# Designing a minibinder for a DUF3786 domain-containing protein from Desulfosarcina

Target, a DUF3786 domain-containing protein: MDRRIAFFGKHYSFHADRLVDNLGRGPARAIAELIYHYLTAPQPMSVASDDAWYSFRELRGAGPLTVNFANNTHKTITATFGGDLSALDLSAAKLTGLLESGQGFDRRYRFHAFPEVPLILNYNAADDLFPAQAGLLFHRSIQNLFDIRELFTLGTYLTGRLISSAGHS

Starting binder, 63 residues: MEFTEEELKEIKEFLGQMFPSYSPKVIEKAVELIEEGDALKFYRLILGEDGEEIIEEIEEEEE

Structure prediction before any mutation:
Amino acid sequence: MDRRIAFFGKHYSFHADRLVDNLGRGPARAIAELIYHYLTAPQPMSVASDDAWYSFRELRGAGPLTVNFANNTHKTITATFGGDLSALDLSAAKLTGLLESGQGFDRRYRFHAFPEVPLILNYNAADDLFPAQAGLLFHRSIQNLFDIRELFTLGTYLTGRLISSAGHS
Amino acid sequence: MEFTEEELKEIKEFLGQMFPSYSPKVIEKAVELIEEGDALKFYRLILGEDGEEIIEEIEEEEE
Repeated sequence: MDRRIAFFGKHYSFHADRLVDNLGRGPARAIAELIYHYLTAPQPMSVASDDAWYSFRELRGAGPLTVNFANNTHKTITATFGGDLSALDLSAAKLTGLLESGQGFDRRYRFHAFPEVPLILNYNAADDLFPAQAGLLFHRSIQNLFDIRELFTLGTYLTGRLISSAGHS
Repeated sequence: MEFTEEELKEIKEFLGQMFPSYSPKVIEKAVELIEEGDALKFYRLILGEDGEEIIEEIEEEEE
């Protein structure tokens, strides 16, 4: 099997039953498990055309995990970028984030965990009056593919990738 | 840091449930990184591509 998989702009292919990129590096085992699940899922492509986007807390099964999700994503993103939209833009570009506009946020980025699995980051930069705010959104169809633990992992991964390029300590 | 022992235990249980593929030793290291406030090292260990090398070092320690 020589299928190539795009995951947040990184490309993997199978070699000897392992996912590897063009440098021979594989994803973390938690990410590999998620990719394997995606590849074996019976629903290979979403046909949803609506723009229904949900926060993590609106997802089925999220309730008790919501605070931990915010701590591992929204709060880490705002702590890292603050008022520095340029740093956010550079980091988002490394994940092939697509900048959208006109939504009342300082930045609205679309990321593709997989081509059919988008996530949205809405971001307002810190200023003299207000702290920074970040919100991650999942398309409502995502729970046809992934359980809440996997969705937690996707948000956490996106966060880790974003902060890795910010040069923070 | 500013975590109580009970909070650290809750974080450890939470991380073990969210990332069941990792051993208790790896989860304990992840908790230490959270306690130190080292978000980047935490994400590199748990979700980063070089995490497996770090995990091998942790799991080579004798009990």

Every structure here is a computed model, and every verdict on binding is a prediction drawn from a score of the modelled interface, not a measurement.

## Helix 1, the first loop and helix 3

Problem: In the starting design, binder F14 on helix 1 packs against target L65, N68 and F152. Y43 on helix 3 packs on target T156, T159, G160 and I163, and its side chain hydrogen-bonds to the backbone of N72. Is this binder predicted to be worse after F14->Y and Y43->R than the starting design is?

Solution: Yes, much worse by prediction, so the starting design remains the best design so far. The model finds no reliable placement for either new residue. Arginine probably suits this spot poorly, since it swaps an aromatic ring for a charge with no acidic partner among the residues Y43 touched.

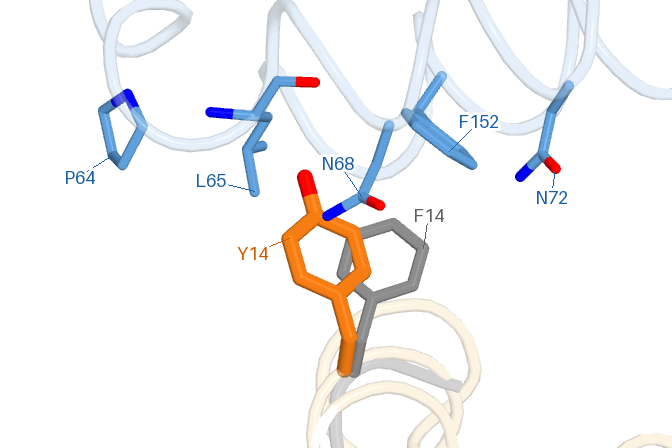
Close-up of F14->Y, laid onto the earlier design's pose, with the old side chain gray, the new one orange and target residues including L65, N68 and F152 blue. Throughout, dashed lines are the polar contacts of just the one model drawn; the discussion ignores those that don't recur across predictions.

Problem: Binder S21, in the first loop, hydrogen-bonds to target R29 through its backbone and also to E33, while L40 on helix 3 packs on target S164. What is your best estimate: do S21->D and L40->K strengthen, weaken or preserve binding?

Solution: They weaken it, by this estimate, and the best design so far stands. D21 keeps its backbone bond to R29 but loses the one to E33, and K40 only grazes I163, A166 and G167. An acid facing the acidic E33 is a likely part of the trouble.

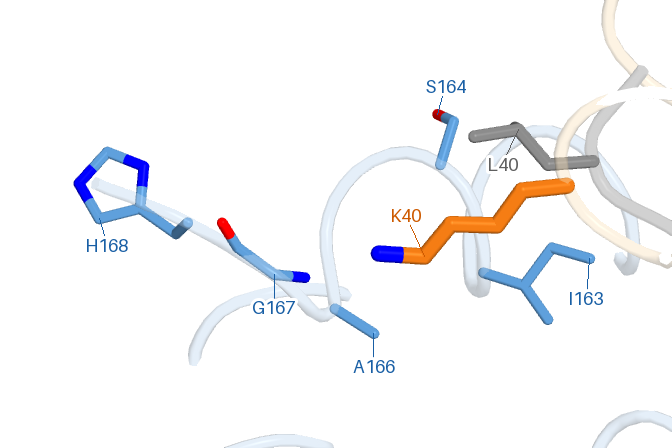
Close-up of L40->K beside target I163, S164, A166, G167 and H168.

Problem: The next variant pairs S21->G with A39->M. S21 has the contacts just described, and A39, on helix 3, lightly touches target T76 and I163. Does this pair leave predicted binding unchanged?

Solution: No, predicted binding goes down, and the variant is dropped. G21 keeps the backbone bond to R29 but has no side chain to reach E33, a plausible cost. M39 makes only light contact with N72 and T76. Y43 gains hydrogen bonds to both of those, while L40 loses S164 and L47 loses I31 and T156.

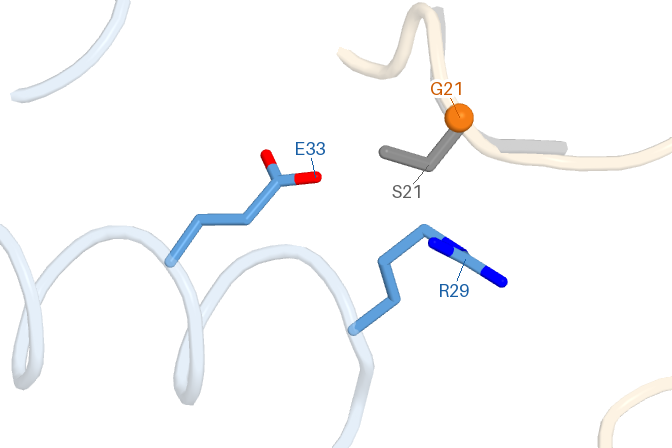
Close-up of S21->G beside target R29 and E33.

## Helix 3, its following loop and helix 4

Problem: L47, near the end of helix 3, packs on target I31, T156 and Y157. How would predicted binding shift if the best design so far took on Y43->H and L47->M?

Solution: It would probably not shift, and the variant isn't carried forward. M47 keeps all of L47's contacts. H43 keeps the packing of Y43, and its side chain now bonds to the backbone of T156 instead of N72. Elsewhere, binder E49 trades target K10 for R18, so gains and losses may roughly cancel.

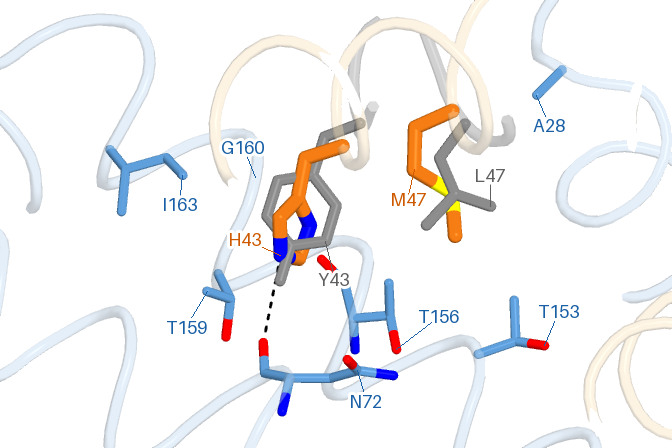
Close-up of Y43->H and L47->M among target residues including T156, G160 and I163.

Problem: Binder Y22, in the first loop, packs on target R29 and A30, and E52 on helix 4 forms a salt bridge with R29. Does the variant with Y22->L and E52->Y still hold onto the target as well as before, by prediction?

Solution: No, it is expected to hold on less well, and it is set aside. Neither new residue keeps a steady contact, and S21 loses its backbone bond to R29. Losing the negative charge opposite R29 is a likely factor, though the two substitutions can't be separated.

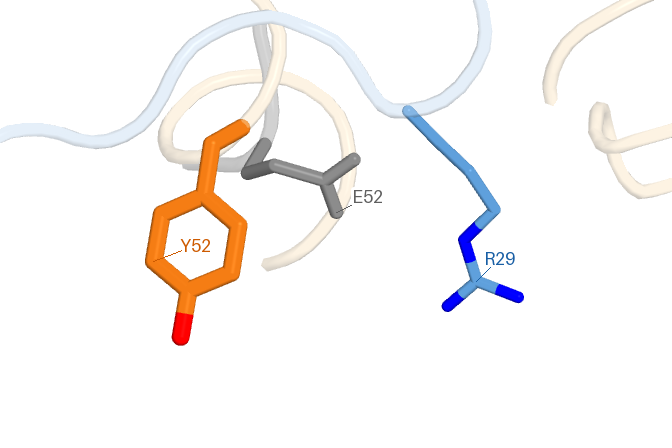
Close-up of E52->Y beside target R29.

Problem: A39 lightly touches target T76 and I163, and G48, in the loop after helix 3, lightly touches A28. Is the binder predicted to be worse after A39->V and G48->W than the best design so far?

Solution: No, it is predicted to bind about the same, so nothing changes. W48 packs broadly on Y157, G160, R161 and S164, but L47 loses I31 and E49 loses K10. The new aromatic surface may simply be paid for by those losses.

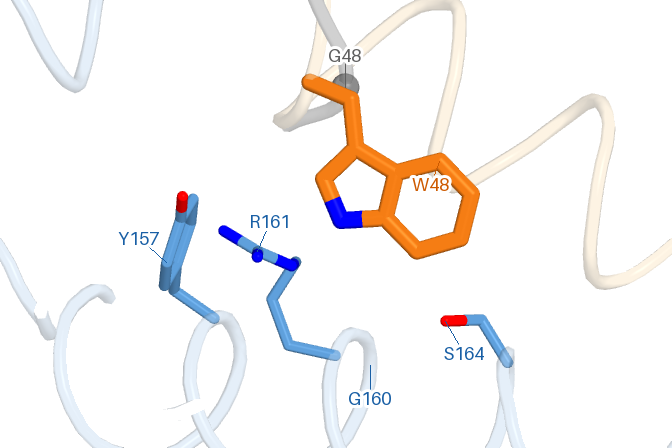
Close-up of G48->W beside target Y157, G160, R161 and S164.

Problem: L40 packs on target S164, and Y43 sits among T156, T159, G160 and I163. What is your best estimate for L40->E with Y43->L: stronger, weaker or preserved binding?

Solution: Weaker, by this estimate, and the best design so far is kept. E40 has only light contacts, and L43 keeps just T159 and G160. Leucine is greasy but has no ring, which may leave this site less well covered. E52 gains contact with R29, yet E49 loses its salt bridge with R25.

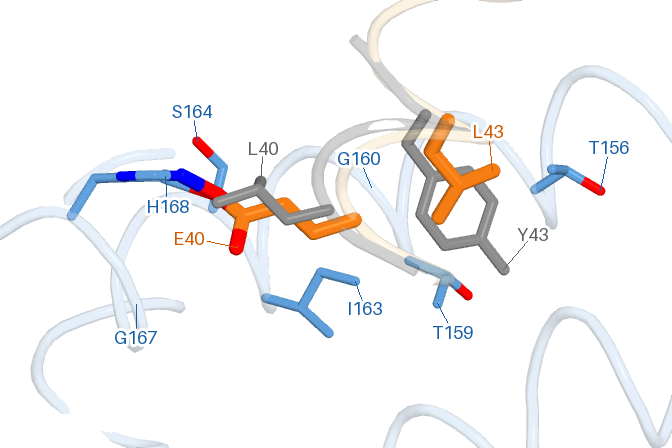
Close-up of Y43->L and L40->E among target residues including T159, G160, I163 and S164.

## Back across helices 1 and 3

Problem: Q17 on helix 1 lightly touches target R149, and Y43 is still the tyrosine of the starting design. Do Q17->E and Y43->Q leave predicted binding unchanged?

Solution: No, predicted binding drops sharply, and the variant is rejected. No trustworthy pose emerges for either residue. An acid near R149 looks reasonable on charge alone, so the loss of the aromatic ring at 43 is the likelier problem, though this pair can't prove it.

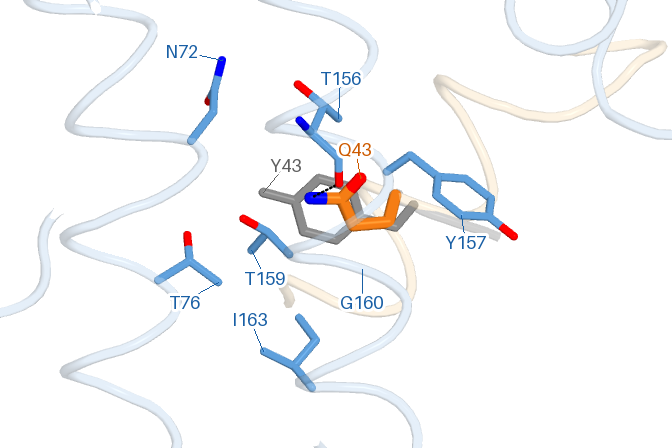
Close-up of Y43->Q among target residues including N72, T156, G160 and I163.

Problem: M18 on helix 1 packs on target L65, R149 and F152, and L47 packs on I31, T156 and Y157. How would predicted binding shift with M18->L and L47->F?

Solution: It would likely weaken, so the best design so far is unchanged. F47 keeps L47's contacts and adds T153, but L18 loses L65 and the neighboring F14 loses N68. Those losses around helix 1 may outweigh the gain; the contacts don't settle it.

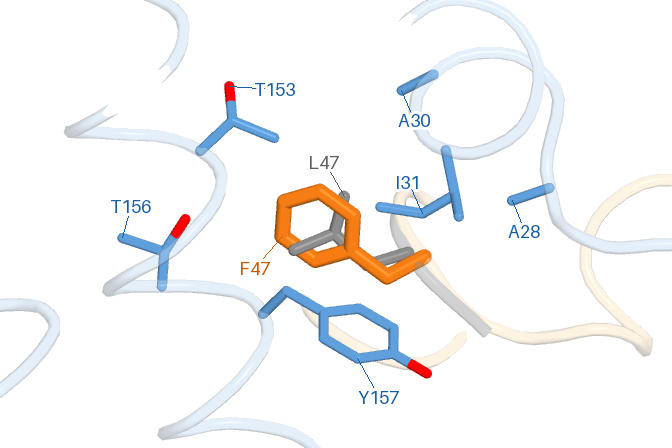
Close-up of L47->F among target residues including I31, T153, T156 and Y157.

Problem: E49, in the loop after helix 3, forms salt bridges with target K10 and R25 and a hydrogen bond with Y12, despite lying near the acidic D21. S21 bonds to R29 and E33. Does the variant with S21->Y and E49->Y hold on as well as before, by prediction?

Solution: No, it is expected to hold on less well, and it goes no further. Y21 packs on R29, A30 and E33 but makes neither hydrogen bond. Y49 reaches only R25, and E52 loses its salt bridge with R29. Replacing a charged residue beside two basic ones is a likely cost.

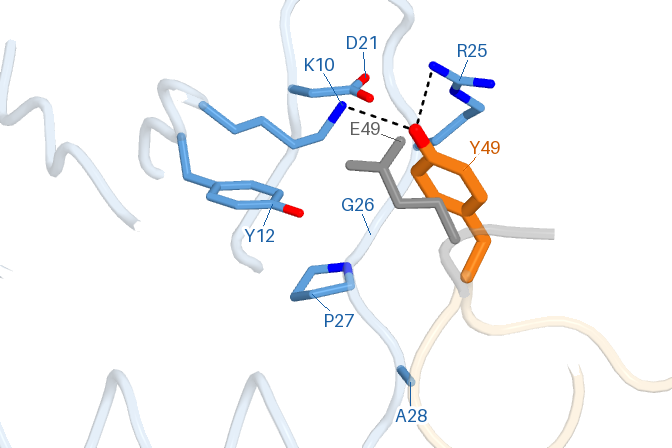
Close-up of E49->Y among target residues including K10, Y12, D21 and R25.

Problem: Now S21->Q is joined by L47->M, at the positions that meet target R29 and E33, and I31, T156 and Y157. Is this binder predicted to be worse than the best design so far?

Solution: Yes, much worse by prediction, and it is discarded. The model can't settle either residue. L47->M also appeared in a variant predicted to hold its ground, so suspicion leans toward S21->Q, but the contacts offer no explanation.

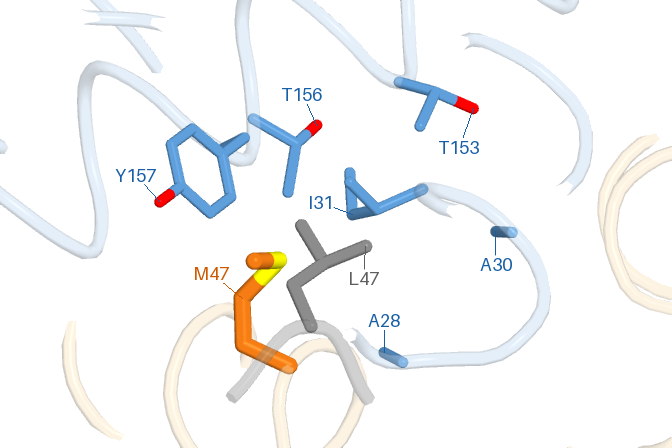
Close-up of L47->M among target residues including I31, T156 and Y157.

Problem: Two neighbors on helix 3 change together, Y43->Q and L47->K, where the old residues pack against target T156 and its surroundings. What is your best estimate of the effect on binding?

Solution: It weakens greatly, by this estimate, and the best design so far stays. Neither residue gets a dependable pose. Trading a ring and a greasy side chain for a polar and a charged one probably suits this packed surface badly.

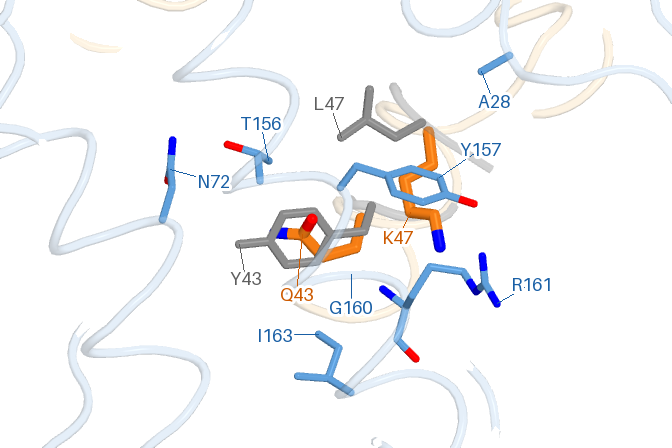
Close-up of Y43->Q and L47->K, laid onto the earlier design's pose, with target residues including N72, T156, Y157 and G160.

## The loops and the helix ends

Problem: I46, on helix 3, lightly touches target A28 and A30, and G48 lightly touches A28. Do I46->W and G48->N leave predicted binding unchanged?

Solution: No, predicted binding falls steeply, and the variant is dropped. The model gives no firm pose for either residue. Tryptophan's bulk may be hard to fit at 46, but with no contacts to read, that is only a guess.

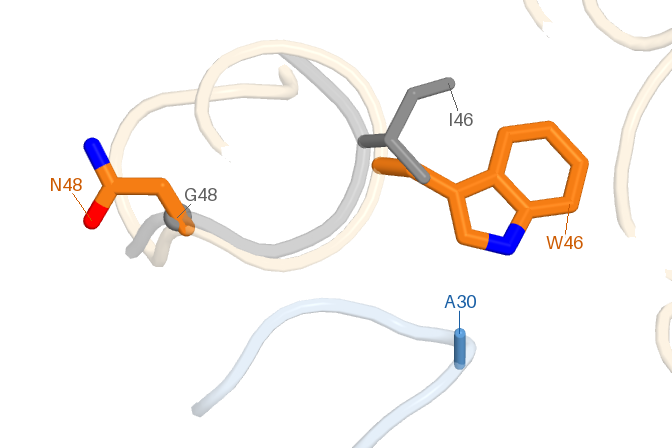
Close-up of I46->W and G48->N beside target A30.

Problem: F19, in the first loop, lightly touches target A30 and T153, while E49 holds K10, R25 and Y12. How would predicted binding shift with F19->Y and E49->S?

Solution: It would likely weaken, and by a lot, so the best design so far is kept. Y19 packs on A30, and Y43 gains contacts with N72 and T76. But S49 only brushes G26, P27 and A28, and E52 loses R29. Serine has no charge to offer K10 and R25, a probable part of the loss.

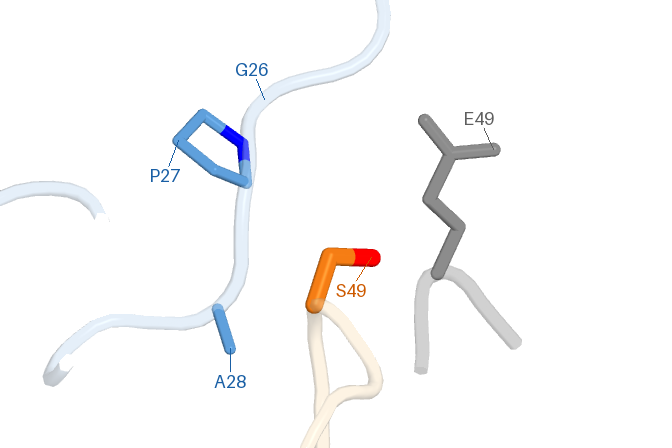
Close-up of E49->S, with the old binder laid onto the new pose, beside target G26, P27 and A28.

Problem: F14 packs on target L65, N68 and F152, and Y43 packs on T156, T159, G160 and I163 while bonding to the backbone of N72. Does the variant with F14->V and Y43->F still hold on as well as before, by prediction?

Solution: Yes, and far better by prediction, so it becomes the best design so far. V14 keeps all of F14's contacts. F43 gives up the hydrogen bond and packs on Y157, G160 and R161, while F19 now packs on F152 and T153. A ring without a polar group may suit this surface, though the pair shares the credit.

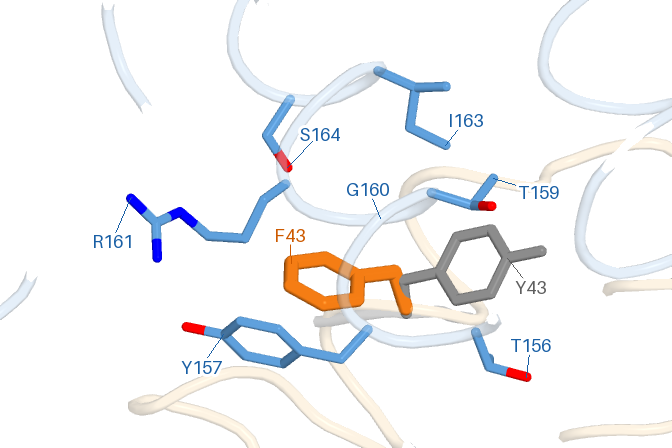
Close-up of Y43->F among target residues including T156, Y157, G160 and R161.

Problem: With V14 and F43 in place, E49 has a salt bridge with target K10 alone and still bonds to Y12. M18 packs on L65, R149 and F152. Is the binder predicted to be worse after M18->I and E49->D?

Solution: No, it is predicted to bind about the same, and it isn't adopted. I18 keeps M18's contacts. D49 keeps the salt bridge and the bond to Y12 but not the packing on K10, and F19 loses F152. Preserving the negative charge plausibly explains why little changes.

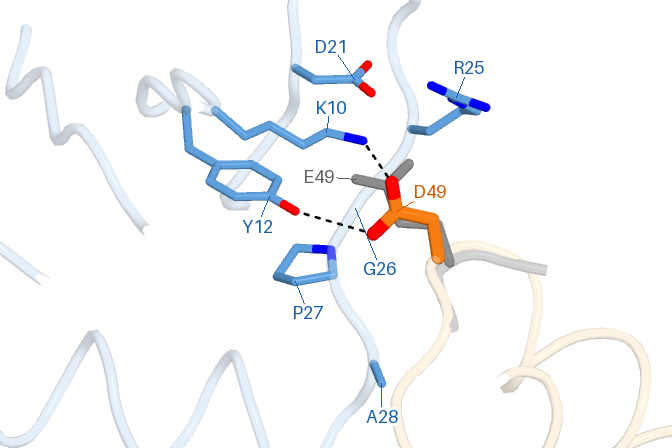
Close-up of E49->D among target residues including K10, Y12, D21 and R25.

Problem: Both acids now go at once, E49->A and E52->L, where the old residues pair with target K10 and R29. What is your best estimate of the effect on binding?

Solution: It weakens, by this estimate, and the best design so far holds. A49 barely meets G26 and A28, and L52 packs on A28. Y22 gains a bond to the backbone of A30, and E59 forms a salt bridge with R29, yet losing two negative charges beside basic residues probably costs more.

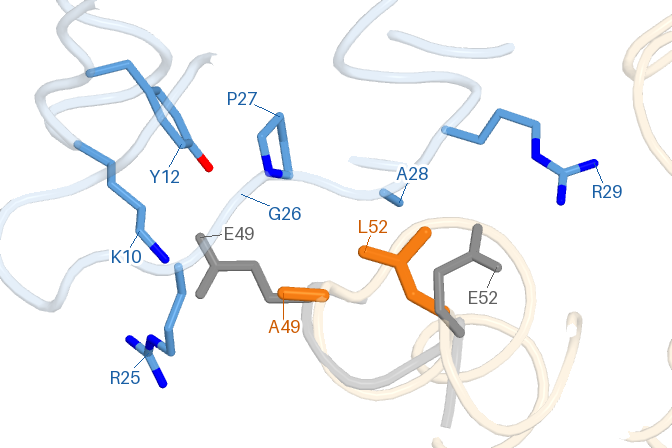
Close-up of E49->A and E52->L among target residues including K10, Y12, A28 and R29.

Problem: A39 lightly touches target T76 and I163, and G51, at helix 4, has no steady contact. Do A39->M and G51->S leave predicted binding unchanged?

Solution: No, predicted binding goes up, and this variant becomes the best design so far. M39 packs on T76, S51 packs on A28, and Y22 packs on A30 as well. The longer side chains probably cover more of the target, but the two aren't tested apart.

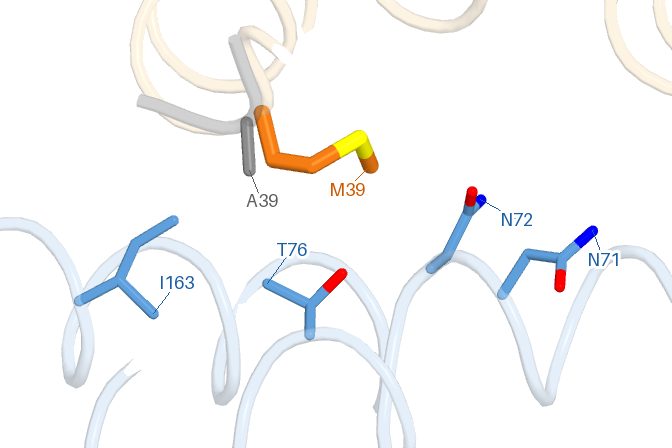
Close-up of A39->M beside target N71, N72, T76 and I163.

## The whole interface

The overall best is this last variant, carrying F14->V, A39->M, Y43->F and G51->S, and it is predicted to bind far better than the starting design.

Final binder: MEFTEEELKEIKEVLGQMFPSYSPKVIEKAVELIEEGDMLKFFRLILGEDSEEIIEEIEEEEE

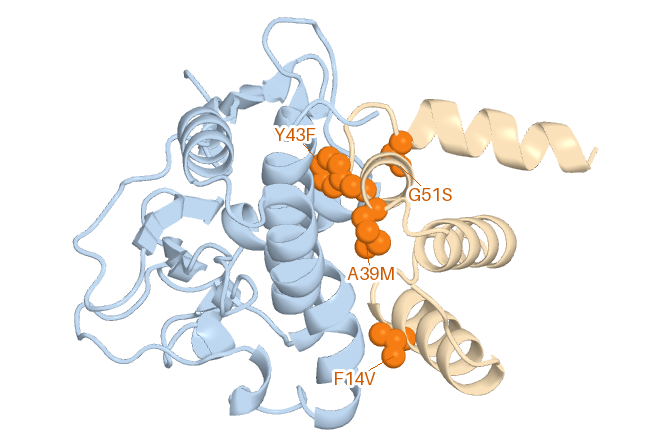
The whole final complex, with the target pale blue, the binder pale orange and the side chains that differ from the start shown as orange spheres.

## What this target wants from a binder

The predictions favor a greasy core flanked by acids. At 14 and 18, nonpolar side chains meet target L65 and F152; valine serves at 14, and methionine or isoleucine at 18. At 43 an aromatic ring is favored: phenylalanine is in the best design and histidine holds level, while leucine, glutamine and arginine appear only in weaker variants. Position 47 wants a greasy side chain such as leucine, and 40 does best with leucine, since lysine and glutamate both come with losses.

At the edge, keep serine at 21, where it bonds to target R29 and E33; aspartate, glycine, tyrosine and glutamine all sit in weaker variants. Y22 packs on R29 and A30 and is worth keeping. Position 49 needs an acid for K10, either glutamate or aspartate, and E52 pairs with R29. Methionine at 39 looks useful only with some doubt, since it appears in both a weaker and a stronger variant.

Avoid charged or polar side chains in the helix 3 core, and avoid removing the acids that face K10 and R29. Most of these substitutions were tried in pairs, so each lesson is a computed tendency, not a proven rule.